# Fitting a nanobody to a DUF86 domain-containing protein

A lone phenylalanine lies among aliphatic, polar and basic residues on a helical face of the target, a DUF86 domain-containing protein.

Target sequence: MTAAKYTLATHLNHLRQFTKKQKEYQKKVSQKTFLTDEMAQDALLKSLERVLESVITISNMIIAEEDFKKPETKQNAFEILASEKVITKILSKKLEGVAGFRNILIHDYIDLNLKLAYRNAVKSMPVFDEFSKQIARHIKKS

Starting nanobody: QVQLVESGGGLVQPGRSLRLSCAASGYTLSYKFVAWYRQAPGKQRELVASIGIFDGTDYADSVKGRFTISRDNGKNTVYLQMNSLKPEDTAVYYCNVRGTDYWGQGTQVTVSS

Here is the predicted structure of the unmutated complex.
């Protein structure tokens, strides 16, 4: 086992821990509480950011280690991993959606967005679980 | 290059219906946060309807029950079904992928007797 493979496995364990923590927050924070309690909003959104940052970090580590160099196209890390068949194309699209959605929350605090924000946060957990599964498969093969 | 193209606008009498389309090229609308906005002359652009990354929808109070947003991933198109149109719905309607600079050119809807 290489140092890169060991480091990647450590980051995958951290992702699983962050995802577990986010699920715990979602059990404690109802939609009603999320819409009305700024401290609960901040806790749930910050925890989600931590999960997404871990996903991005793992993705960039794989790209760098496998030398998946990209031309001067505007492909994001998830598109690169999908084109190299580390993750499925469907998972890549879902991850792009989750990442783009988080940016909207940071910059747009209208009530319409907050209801969708809560629903999207809940529905994002299977997406992160599937990423962990496909990355674990990649580590085993390499 | 990314293009969003709105279509389906027109002149209609109050109480009638229109269906707007937002077709994308160079960009996939699946699992994206997409919204319809409208802007009447001399007014600020306002959010009308949204469809989230997992197809959850929300609407401005002024259009709830009359407008329906939907997505057809096979045609890479988002729709706005507008029923029971009122003169105050008169505006240019734009689609946008939320969190991006990607906007369409707009389609004019005029509701007048």

All structures and outcomes here come from computation, not experiment. Numbering is sequential along each chain and follows no antibody scheme. Every mutation is in the binder, and each mutant is compared with its parent, the best design so far.

## Asparagine in place of Tyr59

Tyr59 in CDR2 has no steady target contact. What does a smaller amide do here?

Result: Predicted affinity is essentially unchanged, and the parent stays. Asn59 finds no steady partner either.

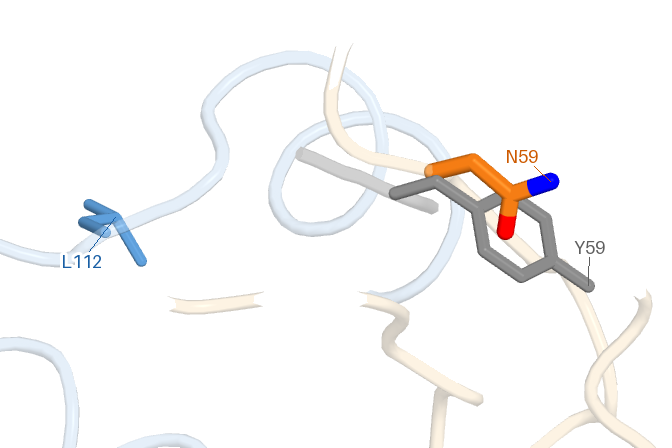
Asparagine in place of Tyr59, with target Leu112 (old side chain gray, new orange, target blue). These views use one predicted model apiece and draw its polar contacts as dashes; the text counts only contacts that most of the models share.

## Tyrosine in place of Phe33, alanine in place of Asp58

Phe33 in CDR1 rests on target Ile104 and Leu116, and Asp58 in CDR2 also meets that leucine. What follows from adding a hydroxyl and removing a charge?

Result: Predicted affinity rises, and this mutant becomes the parent. Tyr33 keeps both contacts, while Ala58 meets target Asn113. Removing an acid beside leucine may help, though neither mutation is isolated.

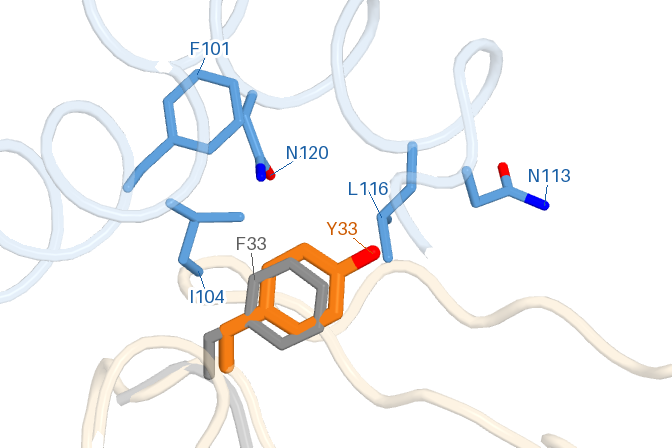
Tyrosine in place of Phe33, with target Phe101, Ile104 and Leu116.

## Leucine in place of Gly52, glutamine in place of Gly56

Both CDR2 glycines graze target Leu116, and Gly56 also brushes target Arg119. How do side chains fare here?

Result: The predicted loss is large, with no reliable placement on the target. The loop may need glycine's small size or backbone freedom.

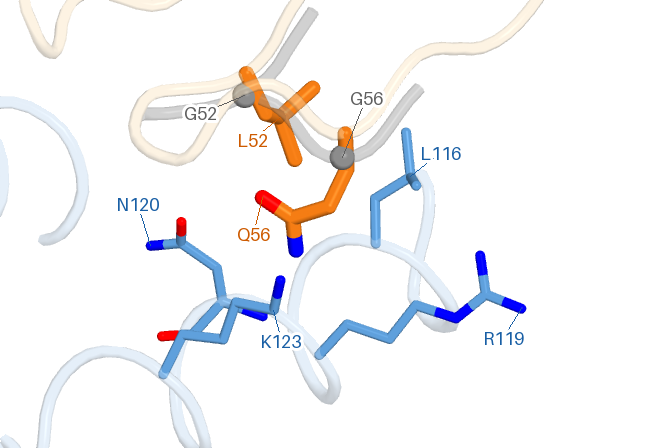
Leucine and glutamine in place of Gly52 and Gly56, with target Leu116 and Arg119.

## Arginine in place of Tyr33, asparagine in place of Gly52

Tyr33 covers target Ile104 and Leu116, and Gly52 skims the latter. What do a charge and an amide bring?

Result: Predicted affinity falls sharply, and no convincing complex forms. Charge on a hydrophobic patch or crowding at position 52 could be responsible.

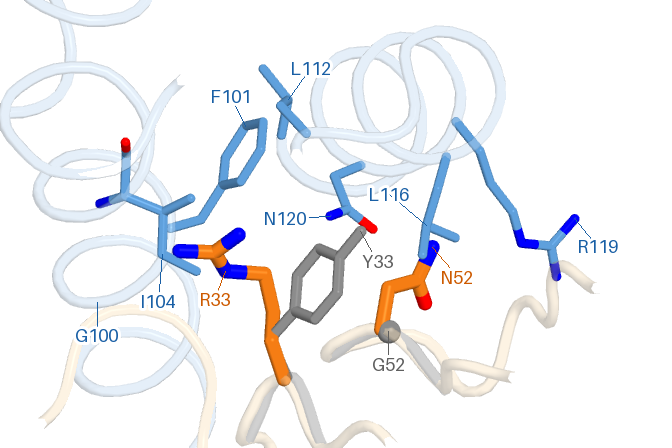
Arginine and asparagine in place of Tyr33 and Gly52, overlaid on the parent's pose with target Ile104 and Leu116.

## Aspartate in place of Thr28

Thr28 in CDR1 has no lasting target partner. Does an acid change anything?

Result: There is a predicted gain, and Asp28 is carried forward. It forms a salt bridge with target Lys93, probably adding favorable electrostatics at the interface's edge.

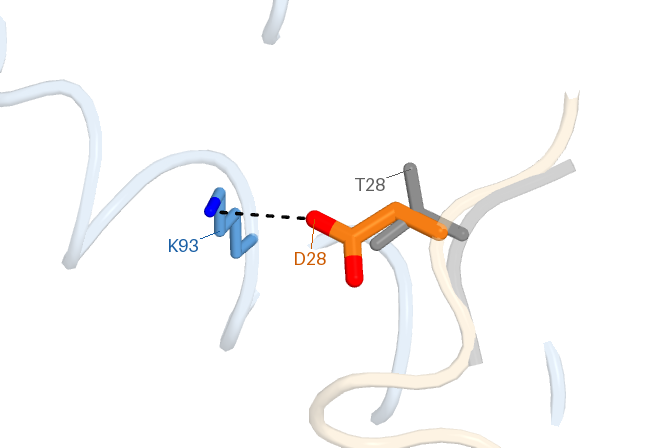
Aspartate in place of Thr28, with target Lys93.

## Tyrosine in place of Phe54, asparagine in place of Gly99

Phe54 in CDR2 nestles against target Asn120, Lys123, Ser124 and Val127, while Gly99 in CDR3 grazes target Ile104. What do extra polar groups do?

Result: Predicted affinity falls. Tyr54 makes a hydrogen bond to target Ser124 and a backbone one to Arg119, but leaves Val127. Asn99 meets target Asn103 and Ile104. The new bonds may not repay the lost hydrophobic contact.

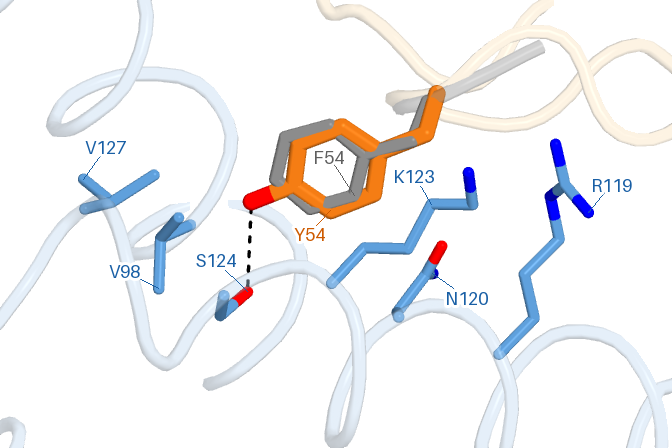
Tyrosine in place of Phe54, with target Arg119, Ser124 and Val127.

## Aspartate in place of both Tyr31 and Tyr33

In CDR1, Tyr31 lies along target Lys93 and Lys94, and Tyr33 covers target Ile104 and Leu116. How do acids compare with rings?

Result: A large predicted loss follows. Asp31 only brushes the lysines and target Gly97, and Asp33 loses the leucine. Short acids probably cannot replace the rings' broad surfaces.

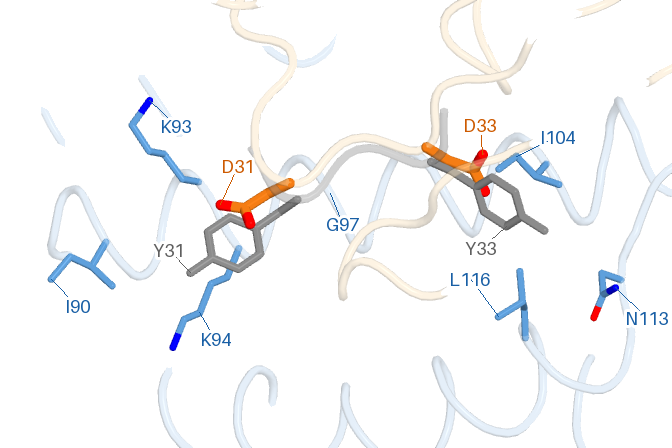
Aspartates in place of Tyr31 and Tyr33, with target Lys93, Lys94, Ile104 and Leu116.

## Alanine in place of Phe54

Phe54 touches target Asn120, Lys123, Ser124 and Val127. What happens when only a methyl remains?

Result: Predicted affinity falls steeply, and the binder cannot be placed reliably. The ring appears to be an anchor.

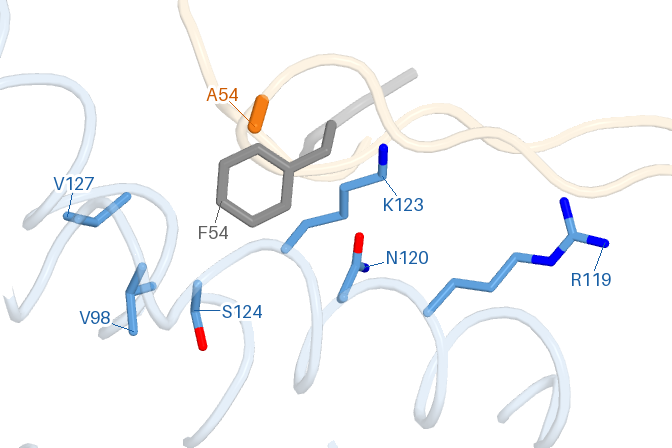
Alanine in place of Phe54, with target Asn120, Lys123 and Val127.

## Proline in place of Ile53, serine in place of Thr57

In CDR2, Ile53 meets target Gly97, Val98 and Asn120, while Thr57 skims target Leu116. How does a stiffer, trimmer loop fare?

Result: The predicted gain is large, giving a new parent. The binder shifts: Pro53 keeps target Gly97 and Asn120, and Ser57 makes a backbone hydrogen bond to target Arg119. Binder Tyr33, Ser50 and framework Leu47 gain target Gly100, Leu116 and Leu112 respectively, while Ala58 leaves target Asn113. Proline may hold the loop in a better-fitting shape.

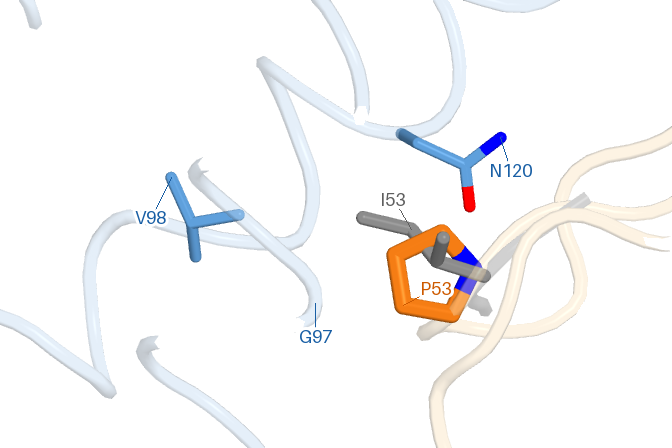
Proline in place of Ile53, with target Gly97, Val98 and Asn120.

## Leucine in place of Tyr33, phenylalanine in place of Asp55

Tyr33 now spans target Gly100, Phe101, Ile104 and Leu116, and Asp55 in CDR2 grazes target Asn120 and Lys123. What if one ring goes and another arrives?

Result: Predicted affinity falls sharply. The binder shifts, and Leu33 keeps only target Phe101 and Ile104. Phe55 meets target Arg119 and Lys123, with a backbone hydrogen bond to Asn120. Thinner coverage of target Leu116 may outweigh these additions.

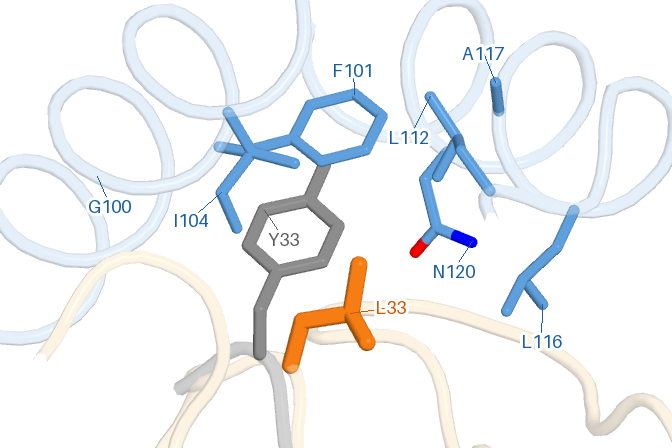
Leucine in place of Tyr33, with target Phe101, Ile104 and Leu116.

## Histidine in place of Tyr31, valine in place of Ala58

Tyr31 leans on target Lys93 and Lys94, and Ala58 on target Leu112, Lys115 and Leu116. Do a smaller ring and a branched side chain matter?

Result: Predicted affinity holds about level, and the parent stays. His31 retains only target Lys94, while Val58 keeps alanine's partners, suggesting some latitude at both positions.

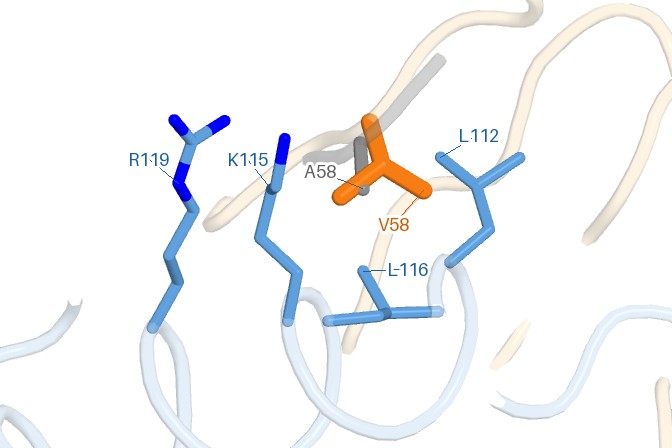
Valine in place of Ala58, with target Leu112, Lys115 and Leu116.

## Phenylalanine in place of Tyr33

Tyr33 covers target Gly100, Phe101, Ile104 and Leu116. Does its hydroxyl count?

Result: No clear change is predicted, so Tyr33 remains. Phe33 keeps the same partners, implying that the ring does the work. This hints that Ala58 drove the earlier paired gain, although the pose has since shifted.

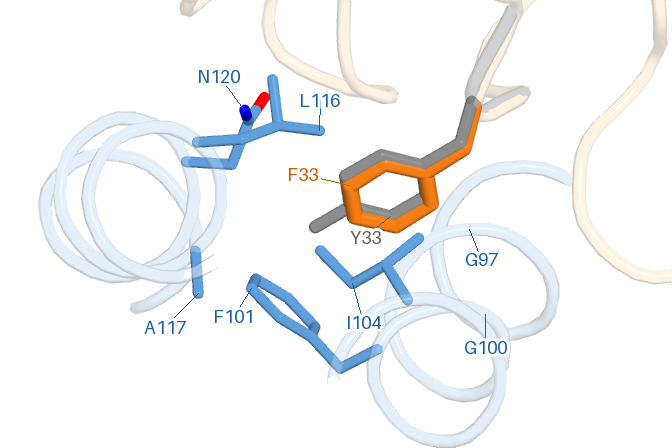
Phenylalanine in place of Tyr33, with target Phe101, Ile104 and Leu116.

## Isoleucine in place of Ser50, glutamine in place of Gly99

Ser50 in CDR2 touches target Leu116, and Gly99 brushes target Asn103. What does added bulk do?

Result: It brings a large predicted loss. Ile50 keeps the leucine and Gln99 meets target Asn103 and Ile104. However, binder Pro53 leaves target Asn120, and Phe54 loses its backbone bond there and its contact with target Lys94. The bulk may pry CDR2 loose.

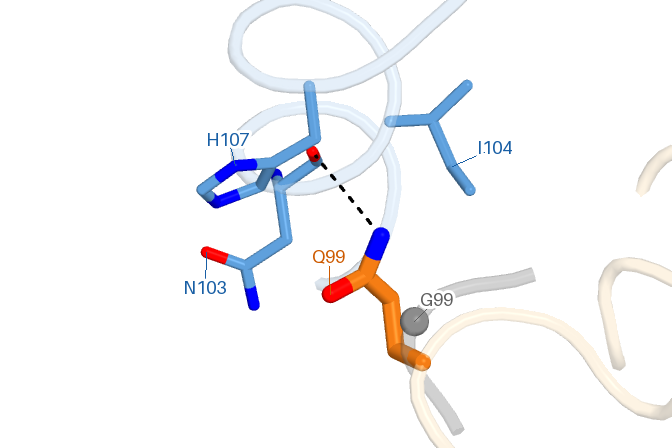
Glutamine in place of Gly99, with target Asn103, Ile104 and His107.

## Phenylalanine in place of Tyr33, arginine in place of Gly52

Tyr33 covers the patch around target Ile104, and Gly52 skims target Leu116 and Asn120. How does this pair fare?

Result: Predicted affinity falls steeply, leaving no dependable pose. Phe33 alone is neutral, which implicates Arg52, probably through crowding.

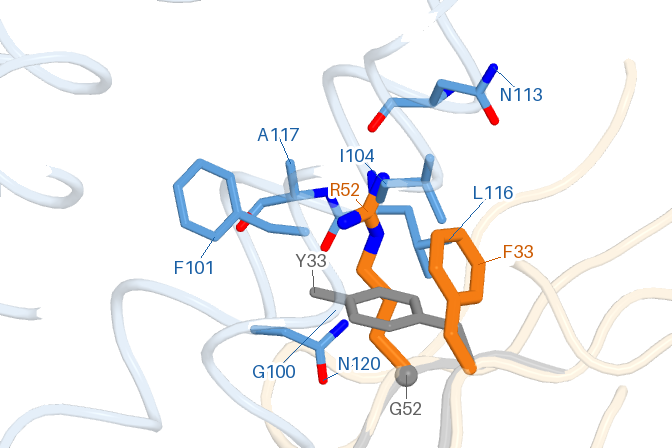
Phenylalanine and arginine in place of Tyr33 and Gly52, overlaid on the parent's pose with target Leu116 and Asn120.

## Phenylalanine in place of Tyr33, threonine in place of Ser57

Tyr33 sits on that same patch, and Ser57 makes a backbone hydrogen bond to target Arg119. What does restoring both starting residues do?

Result: Predicted affinity is about the same, and the parent stays. Both positions keep their contacts. Threonine's apparent neutrality points to Pro53 as the source of the earlier large predicted gain.

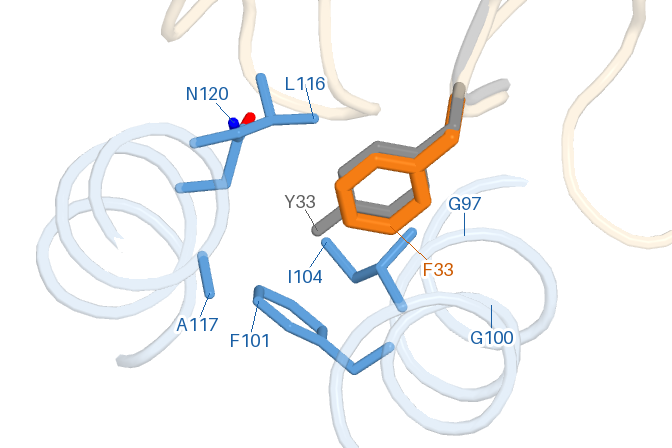
Phenylalanine in place of Tyr33, with target Gly100, Phe101 and Ile104.

## Histidine in place of Gly56

Gly56 makes a backbone hydrogen bond to target Asn120. What does a polar ring do here?

Result: The predicted loss is large. His56 meets target Leu116 and Arg119 and hydrogen-bonds to the leucine's backbone, but the Asn120 bond disappears. Binder Ser50, Pro53 and Phe54 also lose contacts, suggesting that the ring unseats the loop.

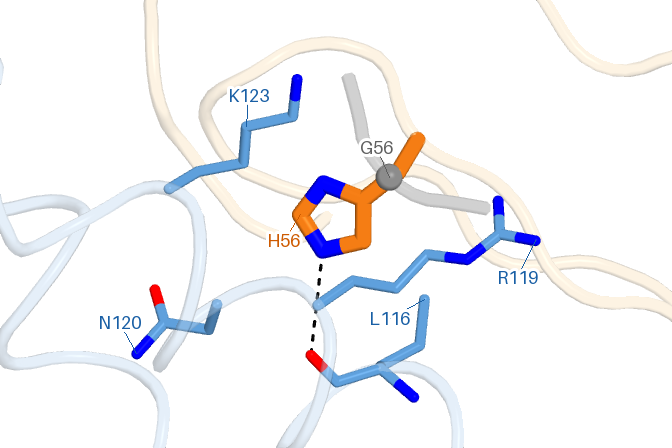
Histidine in place of Gly56, with target Leu116, Arg119 and Asn120.

## Threonine in place of Asp28, leucine in place of Pro53

Asp28 pairs with target Lys93, and Pro53 rests on target Gly97 and Asn120. What comes of removing the charge and freeing the backbone?

Result: Predicted affinity falls sharply. Thr28 touches the lysine without a salt bridge, and Leu53 adds target Val98 and a backbone bond to Asn120. The binder shifts, pairing its Lys32 with target Glu96 but losing contacts to target Gly100, Leu112 and Leu116 that arrived with proline. Both mutations may contribute.

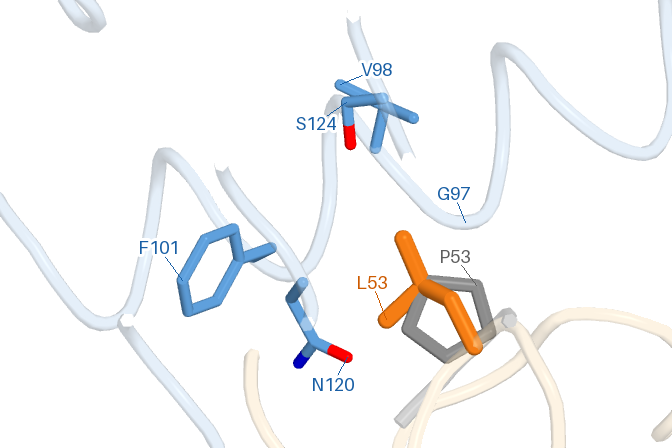
Leucine in place of Pro53, with target Gly97, Val98 and Asn120.

## Glycine in place of Arg98

Binder Arg98 in CDR3 lies against target Ile104 and hydrogen-bonds to target Asn113. What happens without its side chain?

Result: A large predicted loss follows. Gly98 merely grazes the isoleucine, and binder Tyr33, Ser50 and Phe54 lose contacts, although Phe54 gains a backbone bond to target Arg119. The long arginine probably steadies the wider interface.

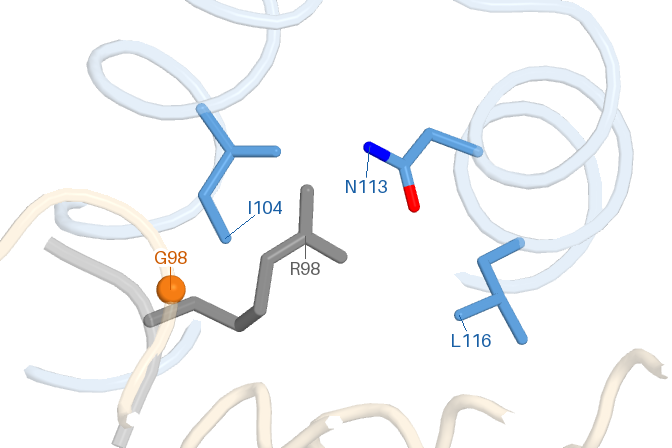
Glycine in place of Arg98, with target Ile104, Asn113 and Leu116.

## The final design

The best design carries Asp28, Tyr33, Pro53, Ser57 and Ala58. It shows a large predicted gain over the start, with a confidently modelled interface.

Final sequence: QVQLVESGGGLVQPGRSLRLSCAASGYDLSYKYVAWYRQAPGKQRELVASIGPFDGSAYADSVKGRFTISRDNGKNTVYLQMNSLKPEDTAVYYCNVRGTDYWGQGTQVTVSS

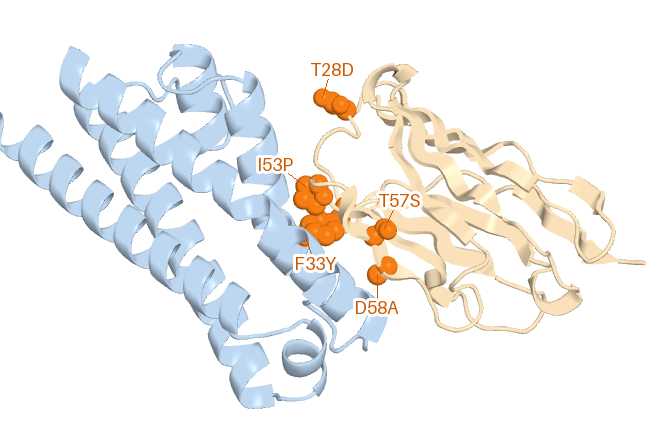
The final complex, with the target pale blue, the binder pale orange and side chains that differ from the start as orange spheres.

## What this target wants from a binder

The predictions favor two aromatic anchors: Phe54 reaching target Val98 and Val127, and tyrosine or phenylalanine at position 33 over target Phe101, Ile104 and Leu116. Around them, they favor Asp28 opposite target Lys93, and Arg98 spanning target Ile104 and Asn113.

They also favor a compact CDR2, with Pro53, Gly52 and Gly56, whose backbone hydrogen bonds reach target Arg119 and Asn120. Binder position 31 appears to accept tyrosine or histidine, 57 serine or threonine, and 58 alanine or valine.

The predictions argue against removing the anchor rings or Arg98, and against bulky replacements for Gly52 or Gly56. Enlarging Ser50 or Gly99 also looks risky, though each is tested only alongside another mutation.